Varying a minibinder against a metallo-beta-lactamase domain

The target is a metallo-beta-lactamase domain-containing protein from Bacteroidota.

Target sequence: MKIKTFEFNPLGVNTYLLYDETGESVVVDAACFFPEEYNLLLDFLMDNNLVVKHLVNTHLHFDHIFGVNALASRFDLKLQAHRADVVLLENLPLQLQMFGINTETDYRPEIGSFLEEGDLVSFGNQQLKVLHLPGHSPGSIVLYNEKAKKILVGDVLFNGSIGRTDLLGGSFEQLTEGIRTKLFILPDETEVYPGHGPKTTIGQEREFNPFVGTKGYTYR

Starting binder: MTRMEELREEYRELRDLLNALENPKYPGYKEYFPNGISEEERQRRKVEVQKRMREVWSEMESL

Predicted structure:
Amino acid sequence: MKIKTFEFNPLGVNTYLLYDETGESVVVDAACFFPEEYNLLLDFLMDNNLVVKHLVNTHLHFDHIFGVNALASRFDLKLQAHRADVVLLENLPLQLQMFGINTETDYRPEIGSFLEEGDLVSFGNQQLKVLHLPGHSPGSIVLYNEKAKKILVGDVLFNGSIGRTDLLGGSFEQLTEGIRTKLFILPDETEVYPGHGPKTTIGQEREFNPFVGTKGYTYR
Amino acid sequence: MTRMEELREEYRELRDLLNALENPKYPGYKEYFPNGISEEERQRRKVEVQKRMREVWSEMESL
Repeated sequence: MKIKTFEFNPLGVNTYLLYDETGESVVVDAACFFPEEYNLLLDFLMDNNLVVKHLVNTHLHFDHIFGVNALASRFDLKLQAHRADVVLLENLPLQLQMFGINTETDYRPEIGSFLEEGDLVSFGNQQLKVLHLPGHSPGSIVLYNEKAKKILVGDVLFNGSIGRTDLLGGSFEQLTEGIRTKLFILPDETEVYPGHGPKTTIGQEREFNPFVGTKGYTYR
Repeated sequence: MTRMEELREEYRELRDLLNALENPKYPGYKEYFPNGISEEERQRRKVEVQKRMREVWSEMESL
């Protein structure tokens, strides 16, 4: 499985394009905001003869959904996400207004189907196992490819940090417990692809993460 | 750095500061506020940071 990373919008969201030798692909967290960002993704798909089979979001915070409606329409697809994050969409216009983002465009996505713990997202020769890992948001999910040793974690786990837990439906206890019990049990070499910033590994974060790691310097 | 790159970096820094202003458990909180911050000053600075974030985003849209 190959991963192309796009850093989109001013909030620096990693949009991931997952693909393999079959040409089948998945877009994860479609965060393109500016027209040139949308075109950059389309150009890459065209240049590599890729077909998008799924649109999946790890969670439904406003910065991770900017491009969802445009891509869903372009590919004749519907978004897949966890049901528990639908509540975040009810507050979306207010959040956009607070950040001074142009509100003339309705970025509110329609969810076509719901993903739950243990579901499989399949494309080409790949399988992504869905794990529900709330705490940053109530419906945060991670997408685990065991054979490729790669996991897309949205805003659950970062290189040297974790997701904030003070927003709607957030819980520090729920997030840290989920990381330790669902992620830190994975092989050390498992590559972690976060919603923001550089990739990391399970082994690196298990040892050195300040919030959940064994050698961490916590702000307590 | 291009103007867009400068604006993206400024927005990222403002977002990090806003996170610290909104949550005393934020990882970088003590780096910004080693002696804490009064509630009155915290609210005042949130308004200023949010105002600058809107200005920066608006300029990025104009490029």

Every structure and binding effect described here is a computed prediction, and nothing has been measured.

Round 1 makes the mutation M60W in the starting binder, which serves as the first parent. Met60 sits on the binder's second helix and rests against target Pro10. Predicted affinity decreases sharply, and the parent stays. The variant cannot be placed on the target with confidence, perhaps because a rigid indole does not fit where flexible methionine does.

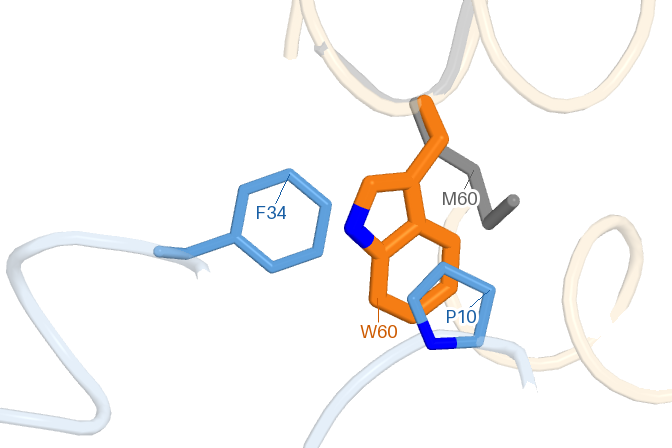
M60W laid onto the parent's pose, with the old side chain in gray, the new one in orange, and target Pro10 and Phe34 in blue. The close-ups each come from a single predicted structure, whose polar contacts are dashed; some don't hold up in repeat predictions, and the text doesn't count them.

Round 2 tries R8K on the first helix, where binder Arg8 forms salt bridges with target Glu7 and Glu37 and a hydrogen bond to the backbone of target Asn9. The mutation is predicted to strengthen binding, and this variant becomes the parent. Lys8 gives up those polar links and lies against target Pro10. Elsewhere, binder Arg12 gains a hydrogen bond to the Pro10 backbone, while binder Leu18 and Tyr26 meet target Phe99 and Arg164, respectively. The benefit may come from these neighbors settling into better positions.

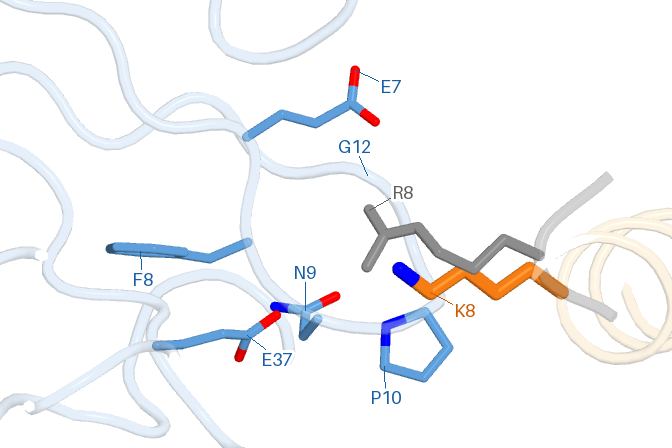
R8K with target Glu7, Asn9, Pro10 and Glu37.

In round 3, M53F replaces a methionine on the second helix that touches target Phe99. The variant is predicted to bind far more weakly and is dropped. No reliable bound arrangement emerges. Two aromatic rings can pair well, but the space beside Phe99 may require a slimmer, more pliable side chain.

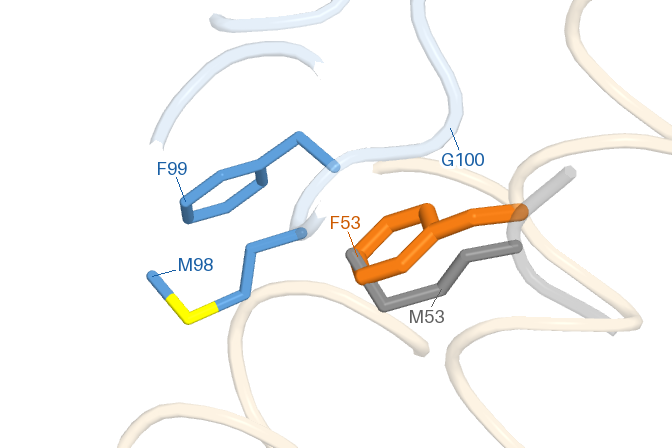
M53F beside target Met98, Phe99 and Gly100.

Round 4 brings R12T to the first helix. Binder Arg12 makes a salt bridge with target Glu7 and a hydrogen bond to the backbone of target Pro10. The change is predicted to impair binding, so arginine stays. Thr12 only grazes Pro10. It is short and uncharged, and losing both polar interactions probably accounts for the decline.

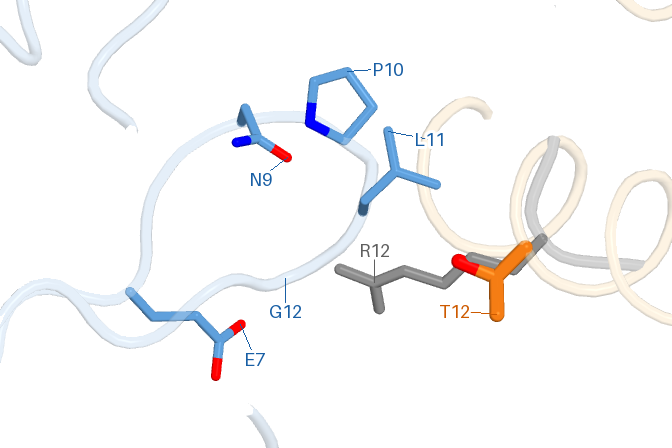
R12T with target Glu7, Pro10 and nearby loop residues.

Round 5 tests R12F, exchanging the same arginine, with its links to target Glu7 and Pro10, for an aromatic ring. Predicted affinity decreases, and the parent is retained. Phe12 finds no lasting contact with the target. Since neither a small polar residue nor a large hydrophobic one substitutes, this position seems to depend on arginine's charge and hydrogen bond donors.

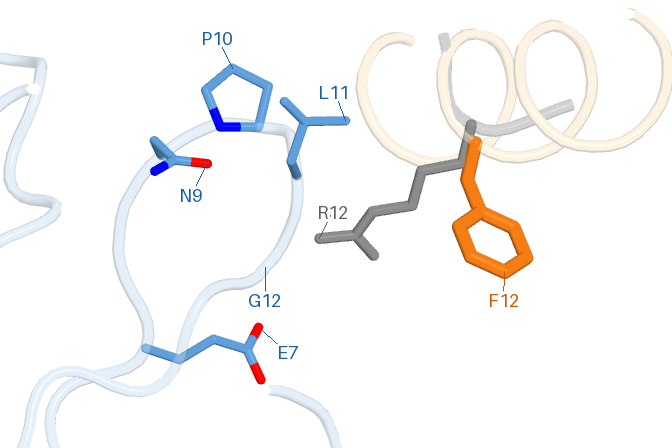
R12F near target Glu7, Asn9 and Pro10.

Round 6 introduces Y11N on the first helix. Binder Tyr11 leans on target Leu11 and hydrogen bonds to the backbone of target Phe99. This mutation is predicted to weaken binding and is not kept. The binder docks differently, with Asn11 touching target Pro10 and bonding to its backbone. Tyrosine spans two separate stretches of the target chain, and asparagine is probably too short to do the same.

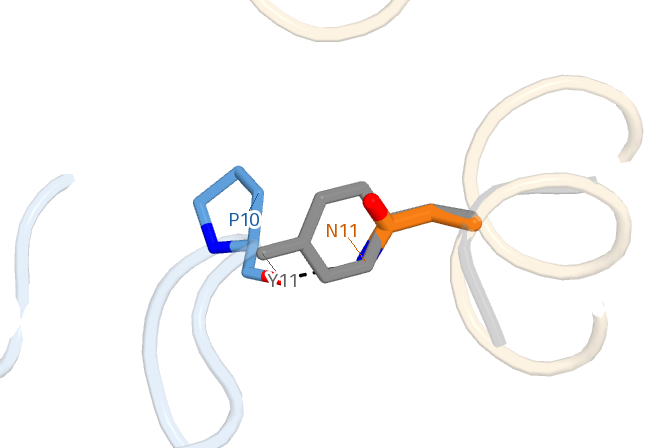
Y11N at target Pro10, with the parent laid onto the variant's pose.

Round 7 makes E61Q on the second helix, where binder Glu61 lies against target Phe33. The swap is predicted to diminish binding, so glutamate remains. Gln61 still touches Phe33, and binder Asn23 gains packing against target Asp166, so the contacts do not explain the loss. The two side chains are nearly the same shape, which suggests that the negative charge matters.

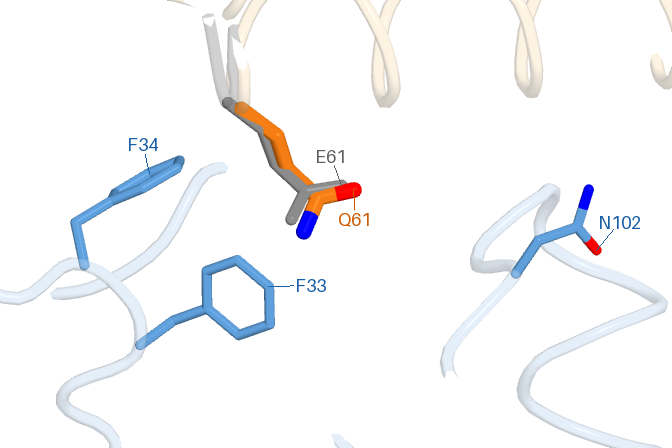
E61Q with target Phe33, Phe34 and Asn102.

In round 8, N19H alters a first-helix asparagine that only brushes target Phe99 and Arg164. Predicted affinity is essentially unchanged, and the parent stays. His19 sits against both residues and hydrogen bonds to Arg164, but binder Tyr26 loses its own contact with that arginine. The gain and the loss may cancel.

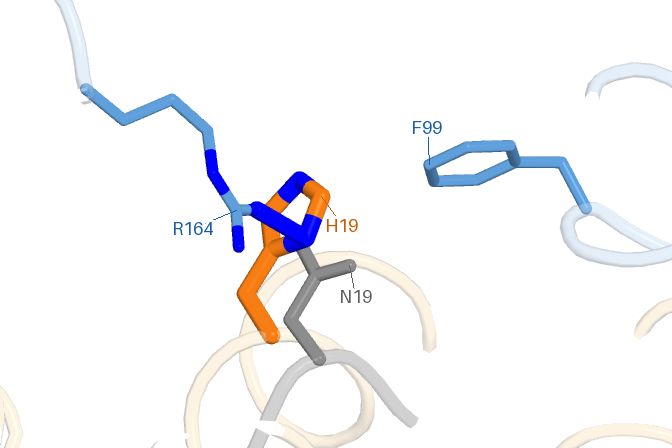
N19H alongside target Phe99 and Arg164.

Round 9 returns to binder Glu61, the neighbor of target Phe33, with E61M. This is predicted to weaken binding severely, and the variant is set aside. Its modelled placement is too uncertain to read contacts from. Methionine might seem a natural partner for phenylalanine, but together with E61Q the result suggests that removing the charge is costly and removing polarity as well costs more.

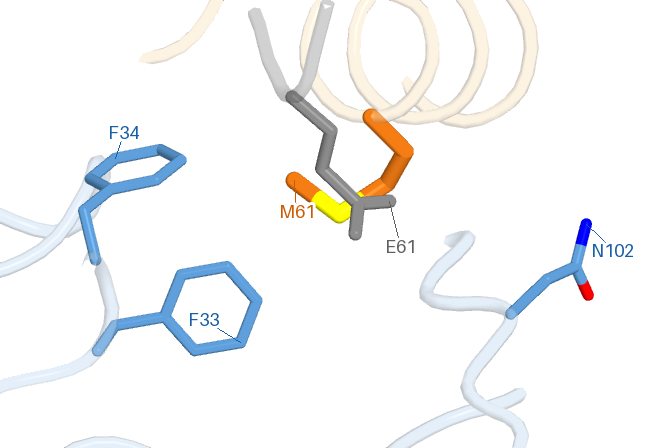
E61M near target Phe33, Phe34 and Asn102.

Round 10 tries Y26N in the binder's loop, where Tyr26 rests on target Arg164. The variant is predicted to bind about as tightly as the parent and is not carried forward. Asn26 hydrogen bonds to target Asp166 instead. Binder Arg15 also gains a bond to the backbone of target Leu11, while binder Lys8 loses touch with target Pro10. This looks like an even trade of packing for hydrogen bonds.

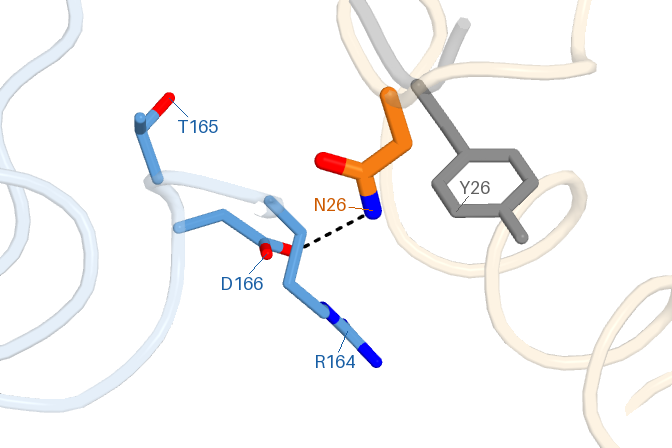
Y26N with target Arg164, Thr165 and Asp166, the parent laid onto the variant's pose.

Round 11 makes W57L on the second helix. Binder Trp57 covers a hydrophobic patch formed by target Pro10, Phe33, Phe66 and Ile101. Predicted binding holds about level, and the parent keeps its tryptophan. Leu57 reaches only Phe33 and Ile101. Binder Tyr11 picks up Pro10 as binder Lys8 lets go of it, and binder Glu61 leaves Phe33. A smaller hydrophobic residue apparently covers enough of the patch, perhaps helped by the new tyrosine contact.

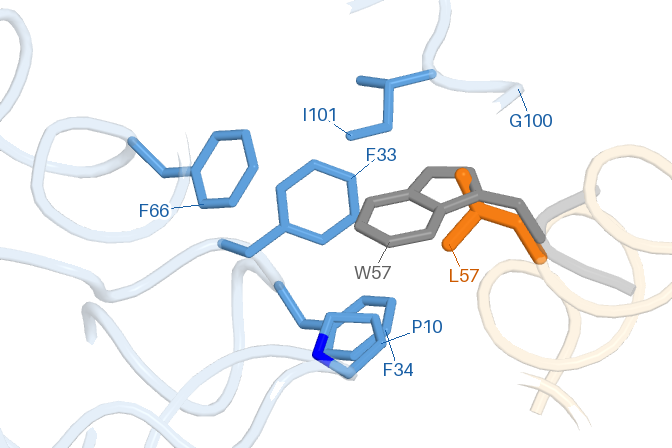
W57L among target Pro10, Phe33, Phe66 and Ile101.

In round 12, L18M changes a first-helix leucine that contacts target Met98 and Phe99. Predicted affinity increases, and the mutation joins R8K in the parent. Met18 itself packs against Phe99 alone. Binder Asn23 gains a hydrogen bond to the backbone of target Asp166, and binder Gln50 shifts its hydrogen bond from the backbone of target Met98 to that of Gln97 while coming to rest on Met98. The unbranched methionine may give the surrounding interface room to adjust.

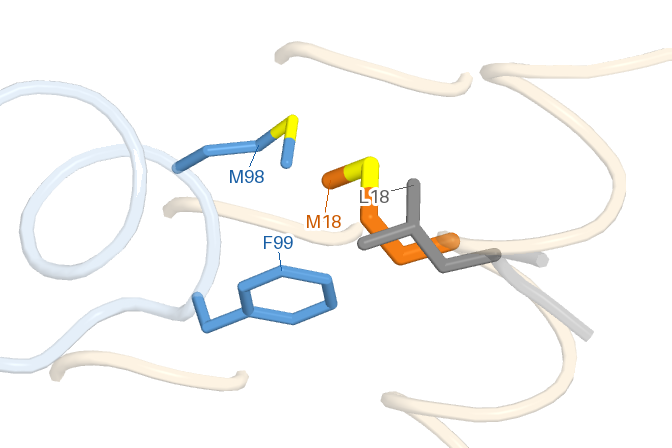
L18M next to target Met98 and Phe99.

Round 13 puts N23H in the binder's loop, where Asn23 hydrogen bonds to both the backbone and the side chain of target Asp166. The variant is predicted to bind more weakly, so asparagine is retained. His23 makes only glancing contact with target Arg164 and Asp166. The bulkier ring probably cannot reproduce the hydrogen bonding geometry of the small amide.

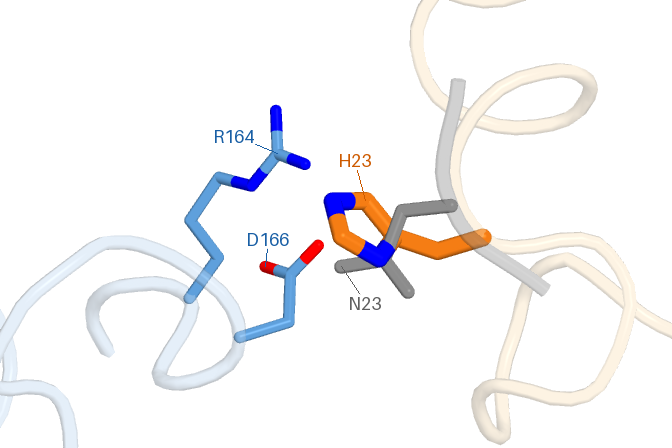
N23H with target Arg164 and Asp166.

Round 14 tests E22L at the end of the first helix, where binder Glu22 touches target Met98. The mutation is predicted to boost binding greatly, and the variant becomes the parent. Leu22 nestles against both target Met98 and Phe99. Holding a carboxylate against nonpolar side chains deprives it of water without offering a charged partner, so leucine likely removes that penalty while adding hydrophobic contact.

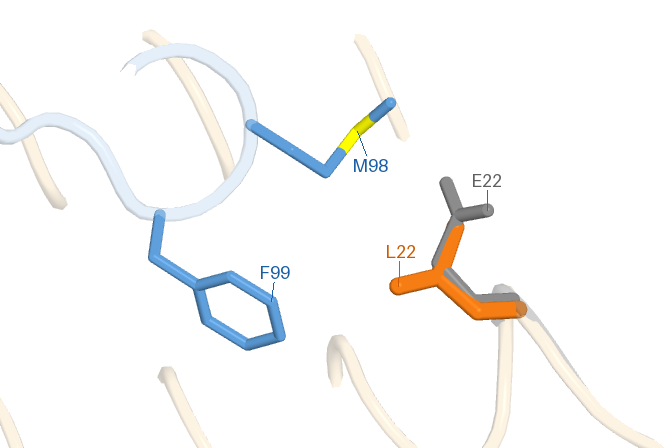
E22L beside target Met98 and Phe99.

Round 15 makes R54Q on the second helix, where binder Arg54 lies over target Gly100. There is no appreciable change in predicted affinity, and the parent stands. Gln54 keeps the Gly100 contact and adds one with target Asn102. The arginine has no salt bridge to the target, which may be why its charge is dispensable.

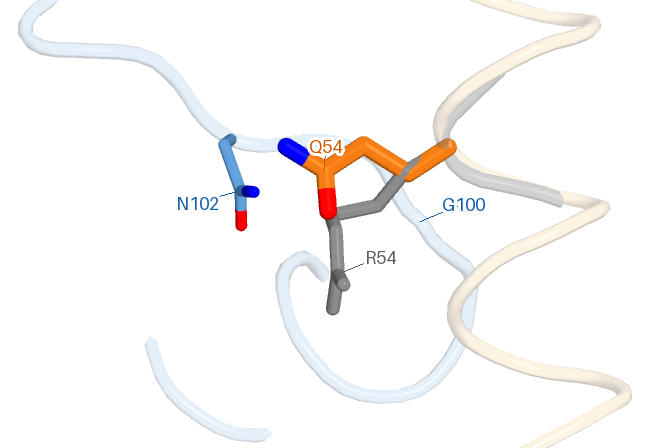
R54Q with target Gly100 and Asn102.

In round 16, P27A replaces a proline in the binder's loop that just skims target Asp166. Predicted binding stays much the same, so the mutation is left out. Ala27 has no persistent partner on the target. The position probably lies too near the edge of the interface for this swap to matter.

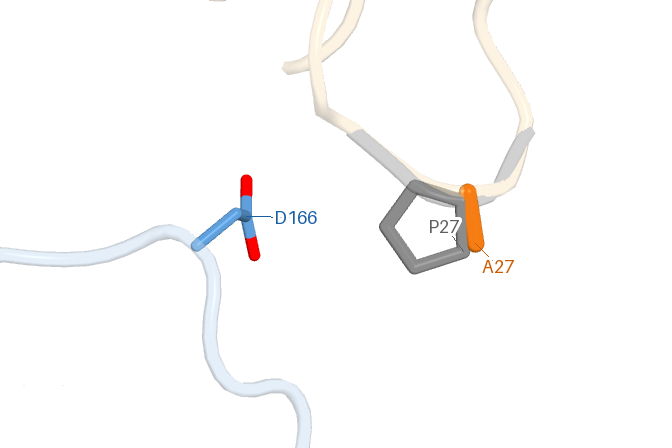
P27A near target Asp166.

Round 17 tries M60R on the second helix, where binder Met60 now contacts both target Pro10 and Phe34. The change is predicted to impair binding heavily, and the parent is kept. No dependable model of the complex results. Arginine would bring a charge into a nonpolar site, and with M60W in mind, the site seems to suit a hydrophobic side chain of modest size.

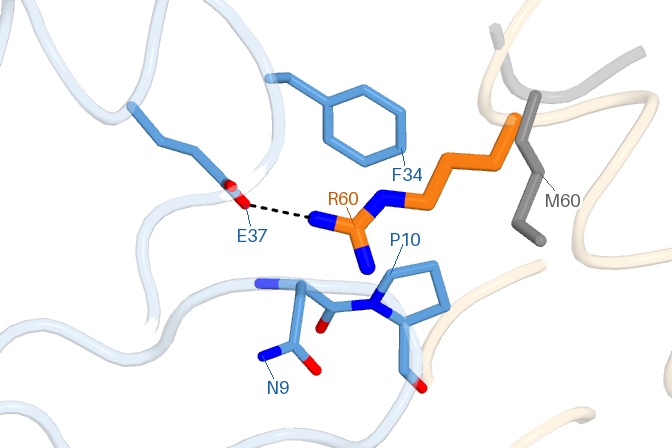
M60R with target Asn9, Pro10, Phe34 and Glu37.

The best design in the series is the round 14 variant, which carries R8K, L18M and E22L. It has a confidently modelled interface and is predicted to bind far more tightly than the starting binder.

Final binder: MTRMEELKEEYRELRDLMNALLNPKYPGYKEYFPNGISEEERQRRKVEVQKRMREVWSEMESL

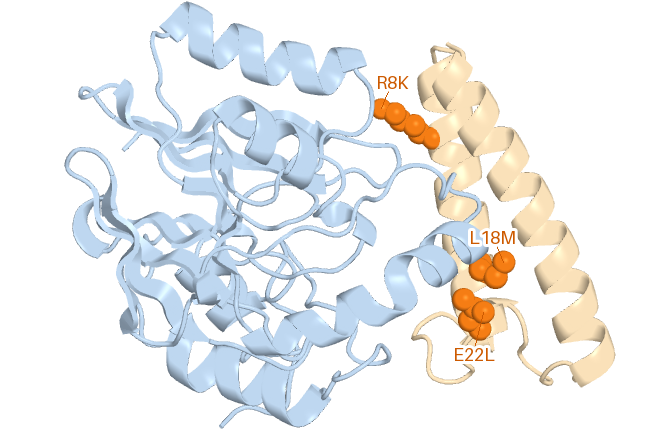
The whole final complex, with the target in pale blue, the binder in pale orange, and the side chains from R8K, L18M and E22L as orange spheres.

Against this target, the predictions favor flexible or aliphatic hydrophobic side chains around target Met98 and Phe99. Leucine in place of glutamate at binder position 22 gives the largest predicted gain, and methionine is preferred over leucine at 18 and over phenylalanine at 53. Binder positions 57 and 60 cover another nonpolar surface around target Pro10, Phe33 and Phe34. Position 57 accepts tryptophan or leucine, whereas 60 favors methionine. Lysine at binder position 8, also against Pro10, ranks above arginine despite forgoing the salt bridges.

The predictions also favor keeping specific polar residues on the binder: Arg12 for target Glu7 and the Pro10 backbone, Tyr11 to span target Leu11 and Phe99, and Asn23 for target Asp166. Binder Glu61 is preferred too, although its contacts do not show why. Binder positions 19, 26, 27 and 54 each tolerate the one substitution tried. The changes to avoid, by these predictions, are aromatic bulk at binder positions 53 and 60, a positive charge at 60, a neutral residue at 61, and replacements that break the polar links at 11, 12 and 23.